A binder for this site has to hold on to a surface that is mostly polar. Acidic and basic side chains crowd together on helices and loops, with only a few hydrophobic ones among them, so each salt bridge must compete with water and nonpolar contact is hard to find. The target is a GCN5-related N-acetyltransferase from Acidobacteriota, and the binder is a 69-residue miniprotein. All the structures and binding effects described here are computed predictions, not measurements.

Target sequence: MTAERCTTRGKIRHTMGMNFRELNPSDAAAYWNVRLEALETEREAFGKAPEEFRVLSVEDMATRLRDMSDGSFCMGGFDGEALIGIATFIRETRVKEQHKAHIYGVYVKASHRGRGVGRALMQQVLDRARPQAGLDHILLAVATTNTTAFELYRSLGFETWGTEPHALRVGDKFVDEHQMVLRLR

Starting binder: MIRHIRVYYKNKKGSFSFPVIVEEGESVEAQLYKALKKHKVKLREVASIIEITKNGEEIDLTRSFEGGR

Modelled complex:
Amino acid sequence: MTAERCTTRGKIRHTMGMNFRELNPSDAAAYWNVRLEALETEREAFGKAPEEFRVLSVEDMATRLRDMSDGSFCMGGFDGEALIGIATFIRETRVKEQHKAHIYGVYVKASHRGRGVGRALMQQVLDRARPQAGLDHILLAVATTNTTAFELYRSLGFETWGTEPHALRVGDKFVDEHQMVLRLR
Amino acid sequence: MIRHIRVYYKNKKGSFSFPVIVEEGESVEAQLYKALKKHKVKLREVASIIEITKNGEEIDLTRSFEGGR
């Protein structure tokens, strides 16, 4: 028996003990741990190195979650009470750039991959983003070697507008990135 | 090497800035959080974070700080 889907009262929908919601400061410790795991295990997927993040405190993450700019948020995917997936949406705040936003830090724990969680997490982000006044398009970058994520983003309507050679250096290896855009208009 | 950063922020009173001097070996991001607390500036009020190199070049650190890239 799957969960009922006829009513959503501003809450994130869930199935069989999984749910999705915006993170708040009380999630800071869980967020810190999942973010560090992501950086340690997927070194080619993210620009921030784990050692750059590890020196930050749980209180720093609480500050981030509390004080994000208007229209910005971090979405969490939960299995029961356990945080197992994250994605960050940042709305630009400069006058000439307020029509743009970026998605960063998309990660699902290995234990929960292959179950549609990444798609559901991204769909929740997009559902929260689309009604925002004045938002024209959403940007993200993805390693050219990450075919699974690239195909997911394509299936959500993102299109590549450029490929940045040597976008990241990880040890002695360079990582190219597709620069992708989702147009909302 | 000492890094010279300036945080620009905006609130109802106007637009302002303050410097952040980062000593060799210190985390830039950790020092930015400390400086925001010291100056009583909310993260959402930050408009940009700019490093001025010794050659006078400006490096925009805002997205690397905001997005966690």

At the start, the binder's first helix places E29 against target K48 and L56, and Y33 against target L56, D60, M61 and T63. A binder loop carrying L43 and R44 meets target D67. The binder's second helix and tail reach target R35, R64, E92 and Y104.

The first trial is L43I, and should this edit be made, recognition of the target is predicted to improve. The binder's leucine rests on target R64 and D67, and isoleucine keeps both while adding T63. Branching closer to the backbone may suit the shape of this stretch of target helix. The edit is carried forward.

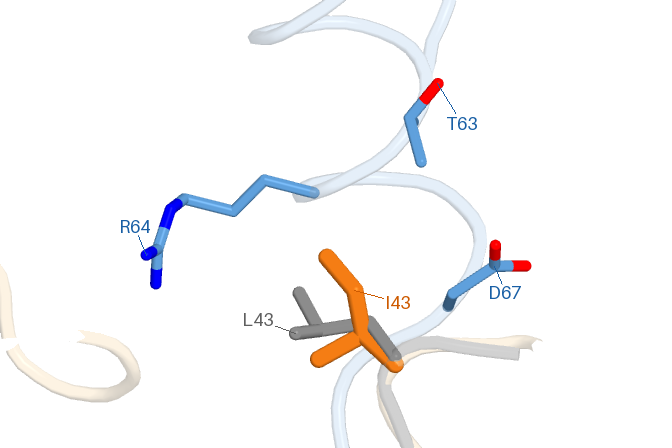
L43I beside target T63, R64 and D67, with the old side chain gray, the new one orange and target residues blue. These views use one predicted model apiece and draw its polar contacts as dashes; some don't hold up in repeat predictions, and the text doesn't count them.

Given G67I, the variant is expected to surpass the best design so far. The glycine, in the binder's second helix, only grazes target I90 and Y104, and the isoleucine only grazes target R64. More happens next door, where binder E66 gains salt bridges to target R35 and R64, while binder E29, Y33 and F65 lose polar contacts with R64. The benefit may therefore be indirect, perhaps through a steadier helix. I67 is kept.

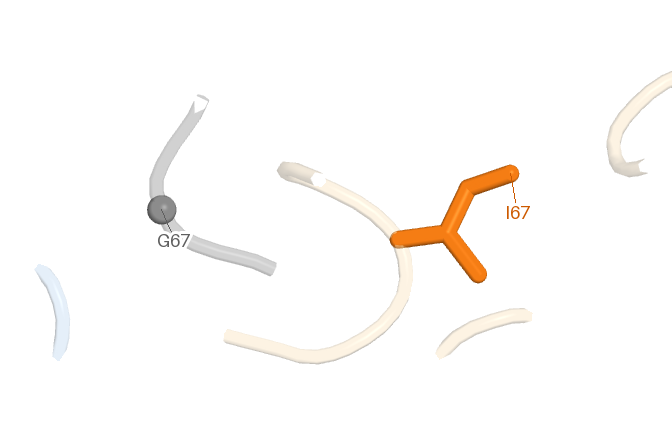
G67I, with the old binder laid onto the new pose and no target residue near enough to draw.

The reversal I43L yields a binder predicted to grip less firmly than the best design so far. Here both isomers touch target T63, R64 and D67, so the contacts do not explain the difference. The preference agrees with the first trial, and I43 stays.

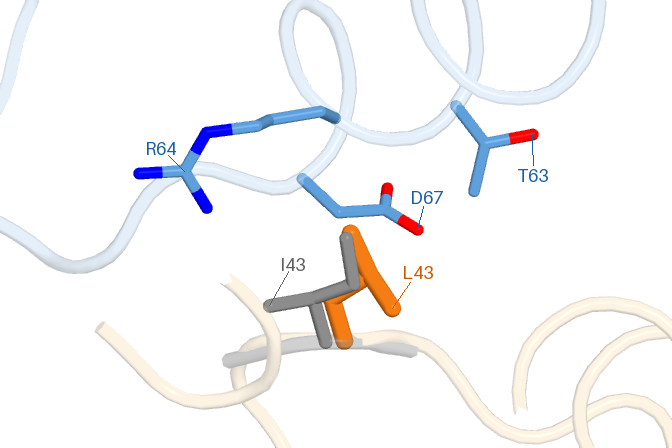
I43L beside target T63, R64 and D67.

Predicted affinity for the K42L variant stays about the same. Lysine and leucine both lie against target D67 from the binder's loop, although binder R44 loses a hydrogen bond to the backbone of target M68. The lysine's positive charge seems to matter little, even beside an aspartate. K42 remains.

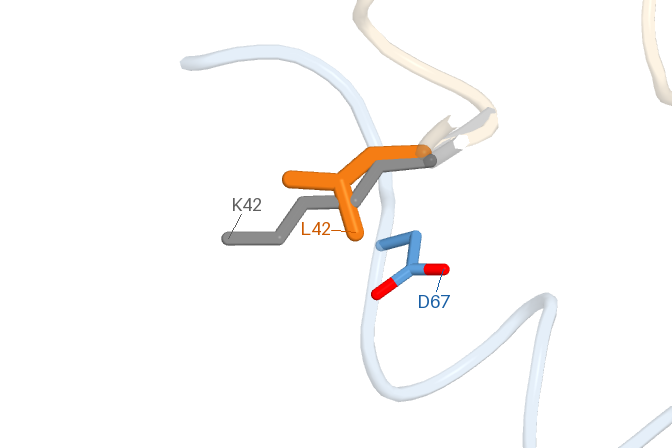
K42L beside target D67.

Carrying Y33L, the binder is predicted to be far weaker than the best design so far. The tyrosine lies across target L56, D60 and T63, and with leucine the binder has no reliable placement. A broad, flat ring can plausibly span this patch of loop and helix in a way that a shorter, branched side chain cannot.

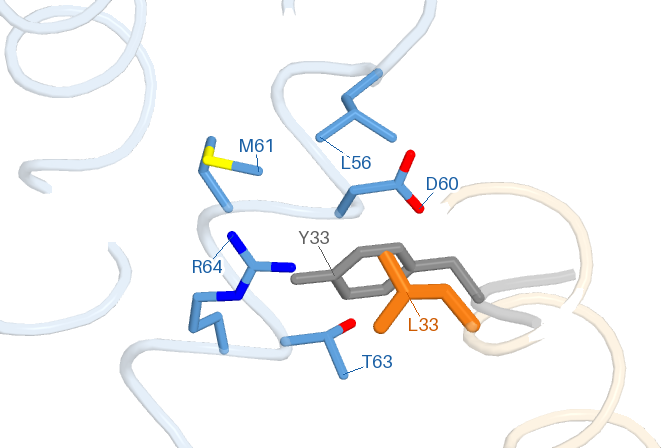
Y33L with target L56, D60, M61, T63 and R64.

Computation places Y33E far below the best design so far. The ring's contacts again give way to an uncertain pose. Glutamate would bring a negative charge close to target D60, but uncharged leucine also fares badly, so loss of the ring is the simpler inference.

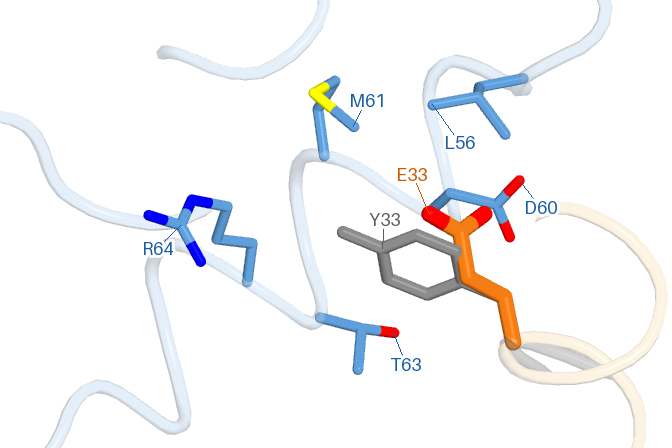
Y33E laid onto the earlier design's pose, with target L56, D60, M61, T63 and R64.

Should Y33L+R69V be made, modelled recognition deteriorates sharply. The binder shifts, leaving L33 on target D60 and R64, away from L56 and T63. In the binder's tail, R69 only brushes target I90, whereas V69 touches target T88 and hydrogen-bonds through the backbone to R35. Binder E66 loses its hold on target R35 and R64. Y33L alone is already costly, so the valine's effect is unclear, and Y33 and R69 both stay.

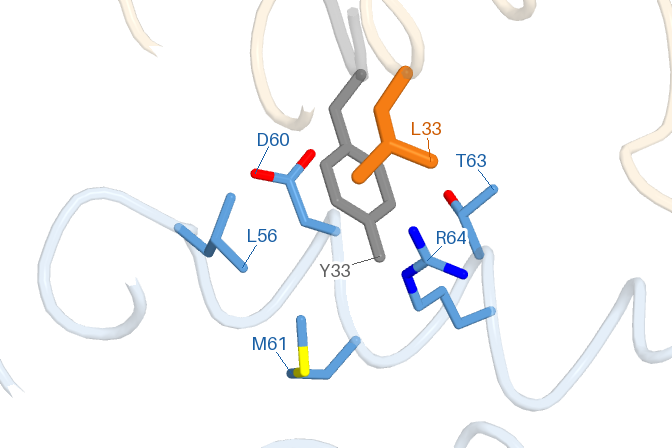
Y33L in the double variant, with target L56, D60, M61, T63 and R64.

Given T62W, the variant is expected to roughly equal the best design so far. The threonine, in the binder's second helix, is at the margin of target R94, and tryptophan settles against that arginine. Meanwhile binder R63 trades one like-charged target neighbor, R94, for another, K100. Extra contact with a flexible loop side chain may be worth little, and T62 is retained.

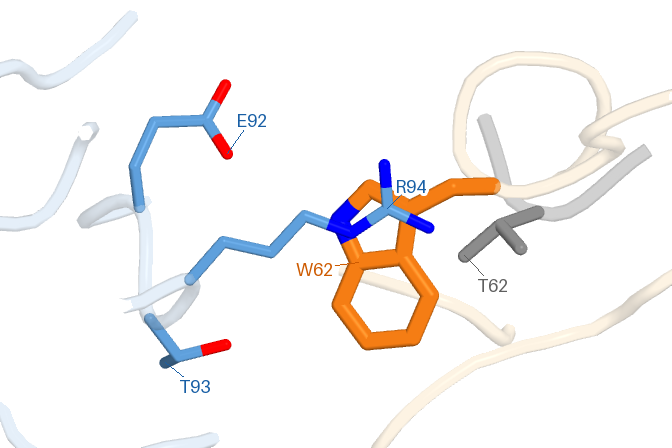
T62W with target E92, T93 and R94.

R44M+R69H yields a binder predicted to grip far less firmly, with no dependable pose. Binder R44 lies along target D67 and S69, pairs backbone to backbone with D67 and hydrogen-bonds to the backbone of M68. Methionine retains much of arginine's length but lacks its charge and side-chain hydrogen-bond donors. Binder R69 has only its slight contact with target I90 to lose, which makes position 44 the likelier cause, though the two edits are not separated.

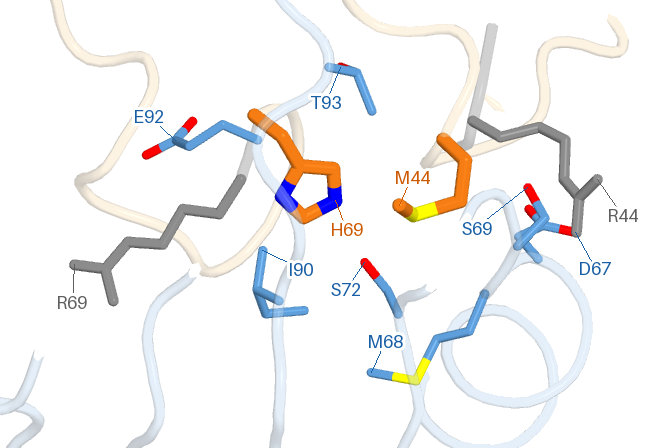
R44M+R69H with target D67, M68, S69, S72, I90, E92 and T93.

Predicted affinity for the I43K+R69Y variant goes down steeply, and its placement is uncertain. Lysine replaces the compact hydrophobic group that sits on target T63, R64 and D67, and its charge may be unwelcome beside R64. Tyrosine replaces the tail arginine near target I90. Either edit could contribute, and neither is adopted.

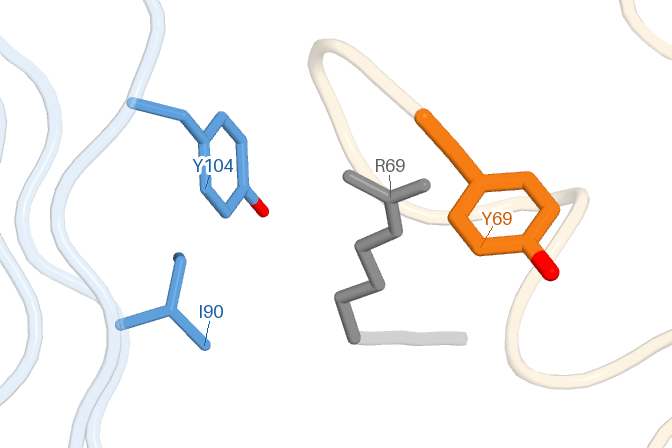
R69Y in the double variant, laid onto the earlier design's pose, with target I90 and Y104.

Carrying K37R, the binder is probably stronger than the best design so far, as modelled. The lysine, one helical turn from binder Y33, forms a salt bridge with target E59. Arginine keeps that bridge, lies against E59, and adds a bridge to target D60 and a hydrogen bond to T63. Binder Y33 also comes to rest on target R64. The wide guanidinium group can serve several acceptors at once, which likely suits these adjacent acids. R37 is carried forward.

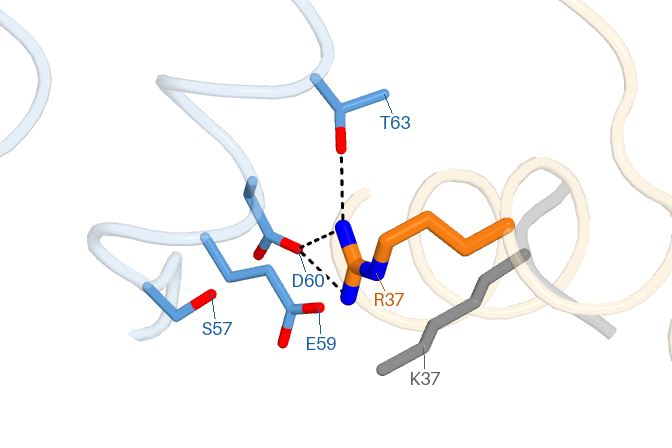
K37R with target S57, E59, D60 and T63.

T62A falls below the best design so far in predicted binding. Threonine and alanine both make only glancing contact with target R94, so the interface offers no clear reason. Extra bulk at this position is neutral and trimming it is unfavorable, so T62 stays.

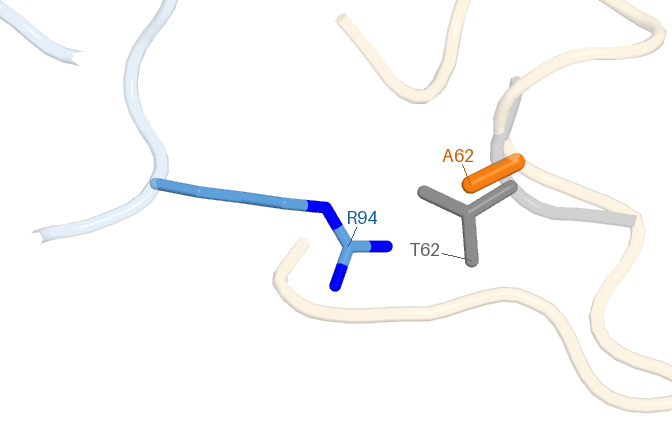
T62A beside target R94.

Should Y33N be made, recognition is expected to deteriorate greatly. The tyrosine now covers target L56, D60, M61, T63 and R64, and the asparagine variant finds no trustworthy pose. Hydrophobic, acidic and neutral polar replacements all lose heavily, which suggests that the ring's size and shape are what count.

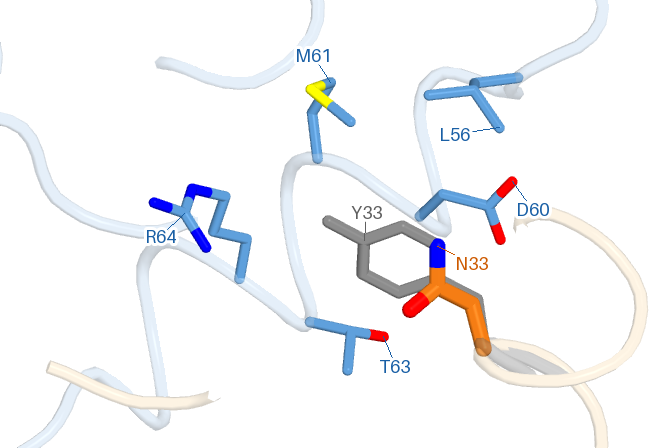
Y33N laid onto the earlier design's pose, with target L56, D60, M61, T63 and R64.

Given I43F, the variant is expected to fall short of the best design so far. Of isoleucine's target partners, T63, R64 and D67, phenylalanine keeps only D67, and the pose shifts. Binder Y33 gains a hydrogen bond to target R64 but leaves L56, while binder R44 and E66 lose their links to target R66 and R35, respectively. The ring seems too bulky for this spot, and I43 remains.

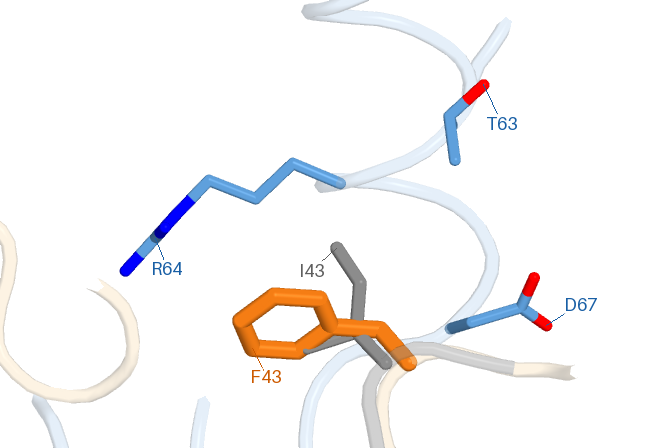
I43F with target T63, R64 and D67.

R63K+I67S yields a binder predicted to grip more firmly than the best design so far. Binder R63 forms salt bridges with target E92 and E97. Lysine keeps only the E97 bridge and lies against target R94, despite their shared charge. Where I67 just skims target R64, the smaller S67 nestles against target I90 and makes a backbone hydrogen bond to Y104.

Elsewhere, binder Y33 and F65 regain hydrogen bonds to target R64, and binder E66 gives up its salt bridges while gaining a hydrogen bond to target T93. The second helix may seat better against the target's strands, but neither edit can be credited alone. Both are carried forward.

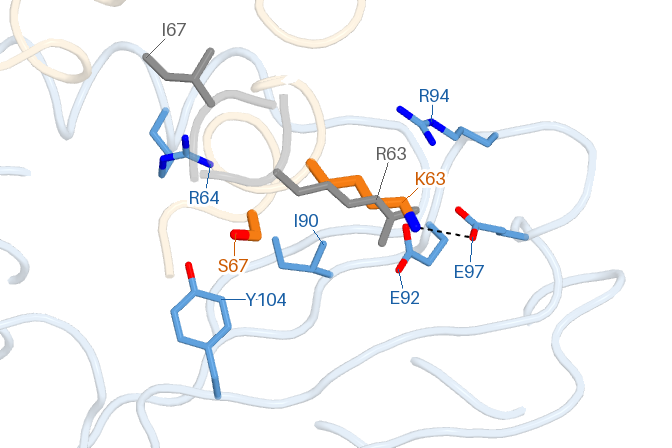
R63K+I67S with target R64, I90, E92, R94, E97 and Y104.

Predicted affinity for the E29D+E66D variant drops a long way. Each edit keeps the charge and shortens the side chain by one carbon. Binder D29 still pairs with target K48 but no longer touches L56. Binder D66 loses glutamate's hydrogen bonds to target R64 and T93, and only grazes R64, S69 and I90. Binder Y33 and F65 also let go of R64, and S67 leaves I90, which new tail contacts with target R35 and E177 evidently do not offset. Reach probably matters at one or both positions, and both glutamates stay.

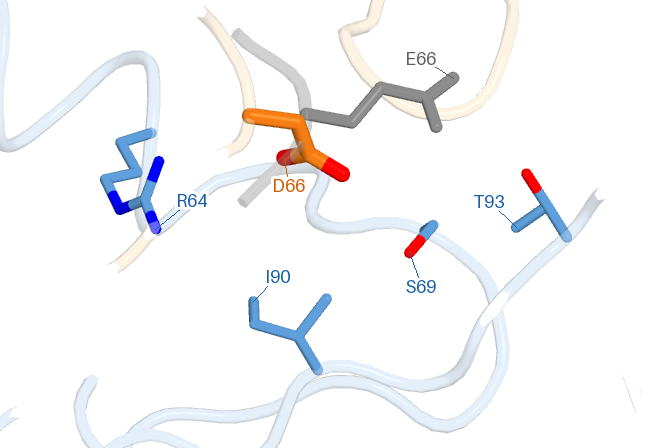
E66D in the double variant, with target R64, S69, I90 and T93.

The best design overall is the starting binder with K37R+L43I+R63K+G67S. It is predicted to bind far better than the start, with a confidently modelled interface.

Final binder: MIRHIRVYYKNKKGSFSFPVIVEEGESVEAQLYKALRKHKVKIREVASIIEITKNGEEIDLTKSFESGR

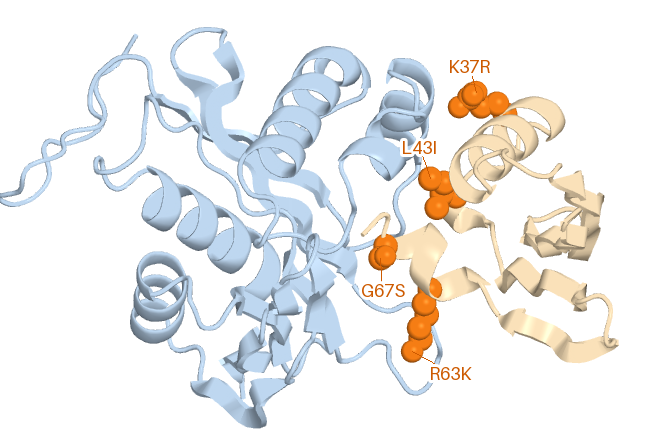
The final complex, with the target pale blue, the binder pale orange and side chains that differ from the start as orange spheres.

The predictions favor a binder built around the target's surface from L56 to D67. They call for tyrosine at binder position 33 to cover the patch, arginine at 37 to engage target E59, D60 and T63 together, and isoleucine at 43 to fit against target T63, R64 and D67. On evidence from paired edits only, they also favor arginine at binder 44 for target D67 and the nearby backbone, glutamates at 29 and 66, and lysine at 63 together with serine at 67, facing target E97, I90 and Y104.

The changes to avoid are smaller, nonaromatic side chains at binder 33, leucine or phenylalanine at 43, alanine at 62 and the shortening of both glutamates. Leucine at 42 and tryptophan at 62 bring no predicted gain, and the needs of position 69 remain unresolved. On this polar surface, the models appear to reward side chains whose length and shape let them meet several target residues at once.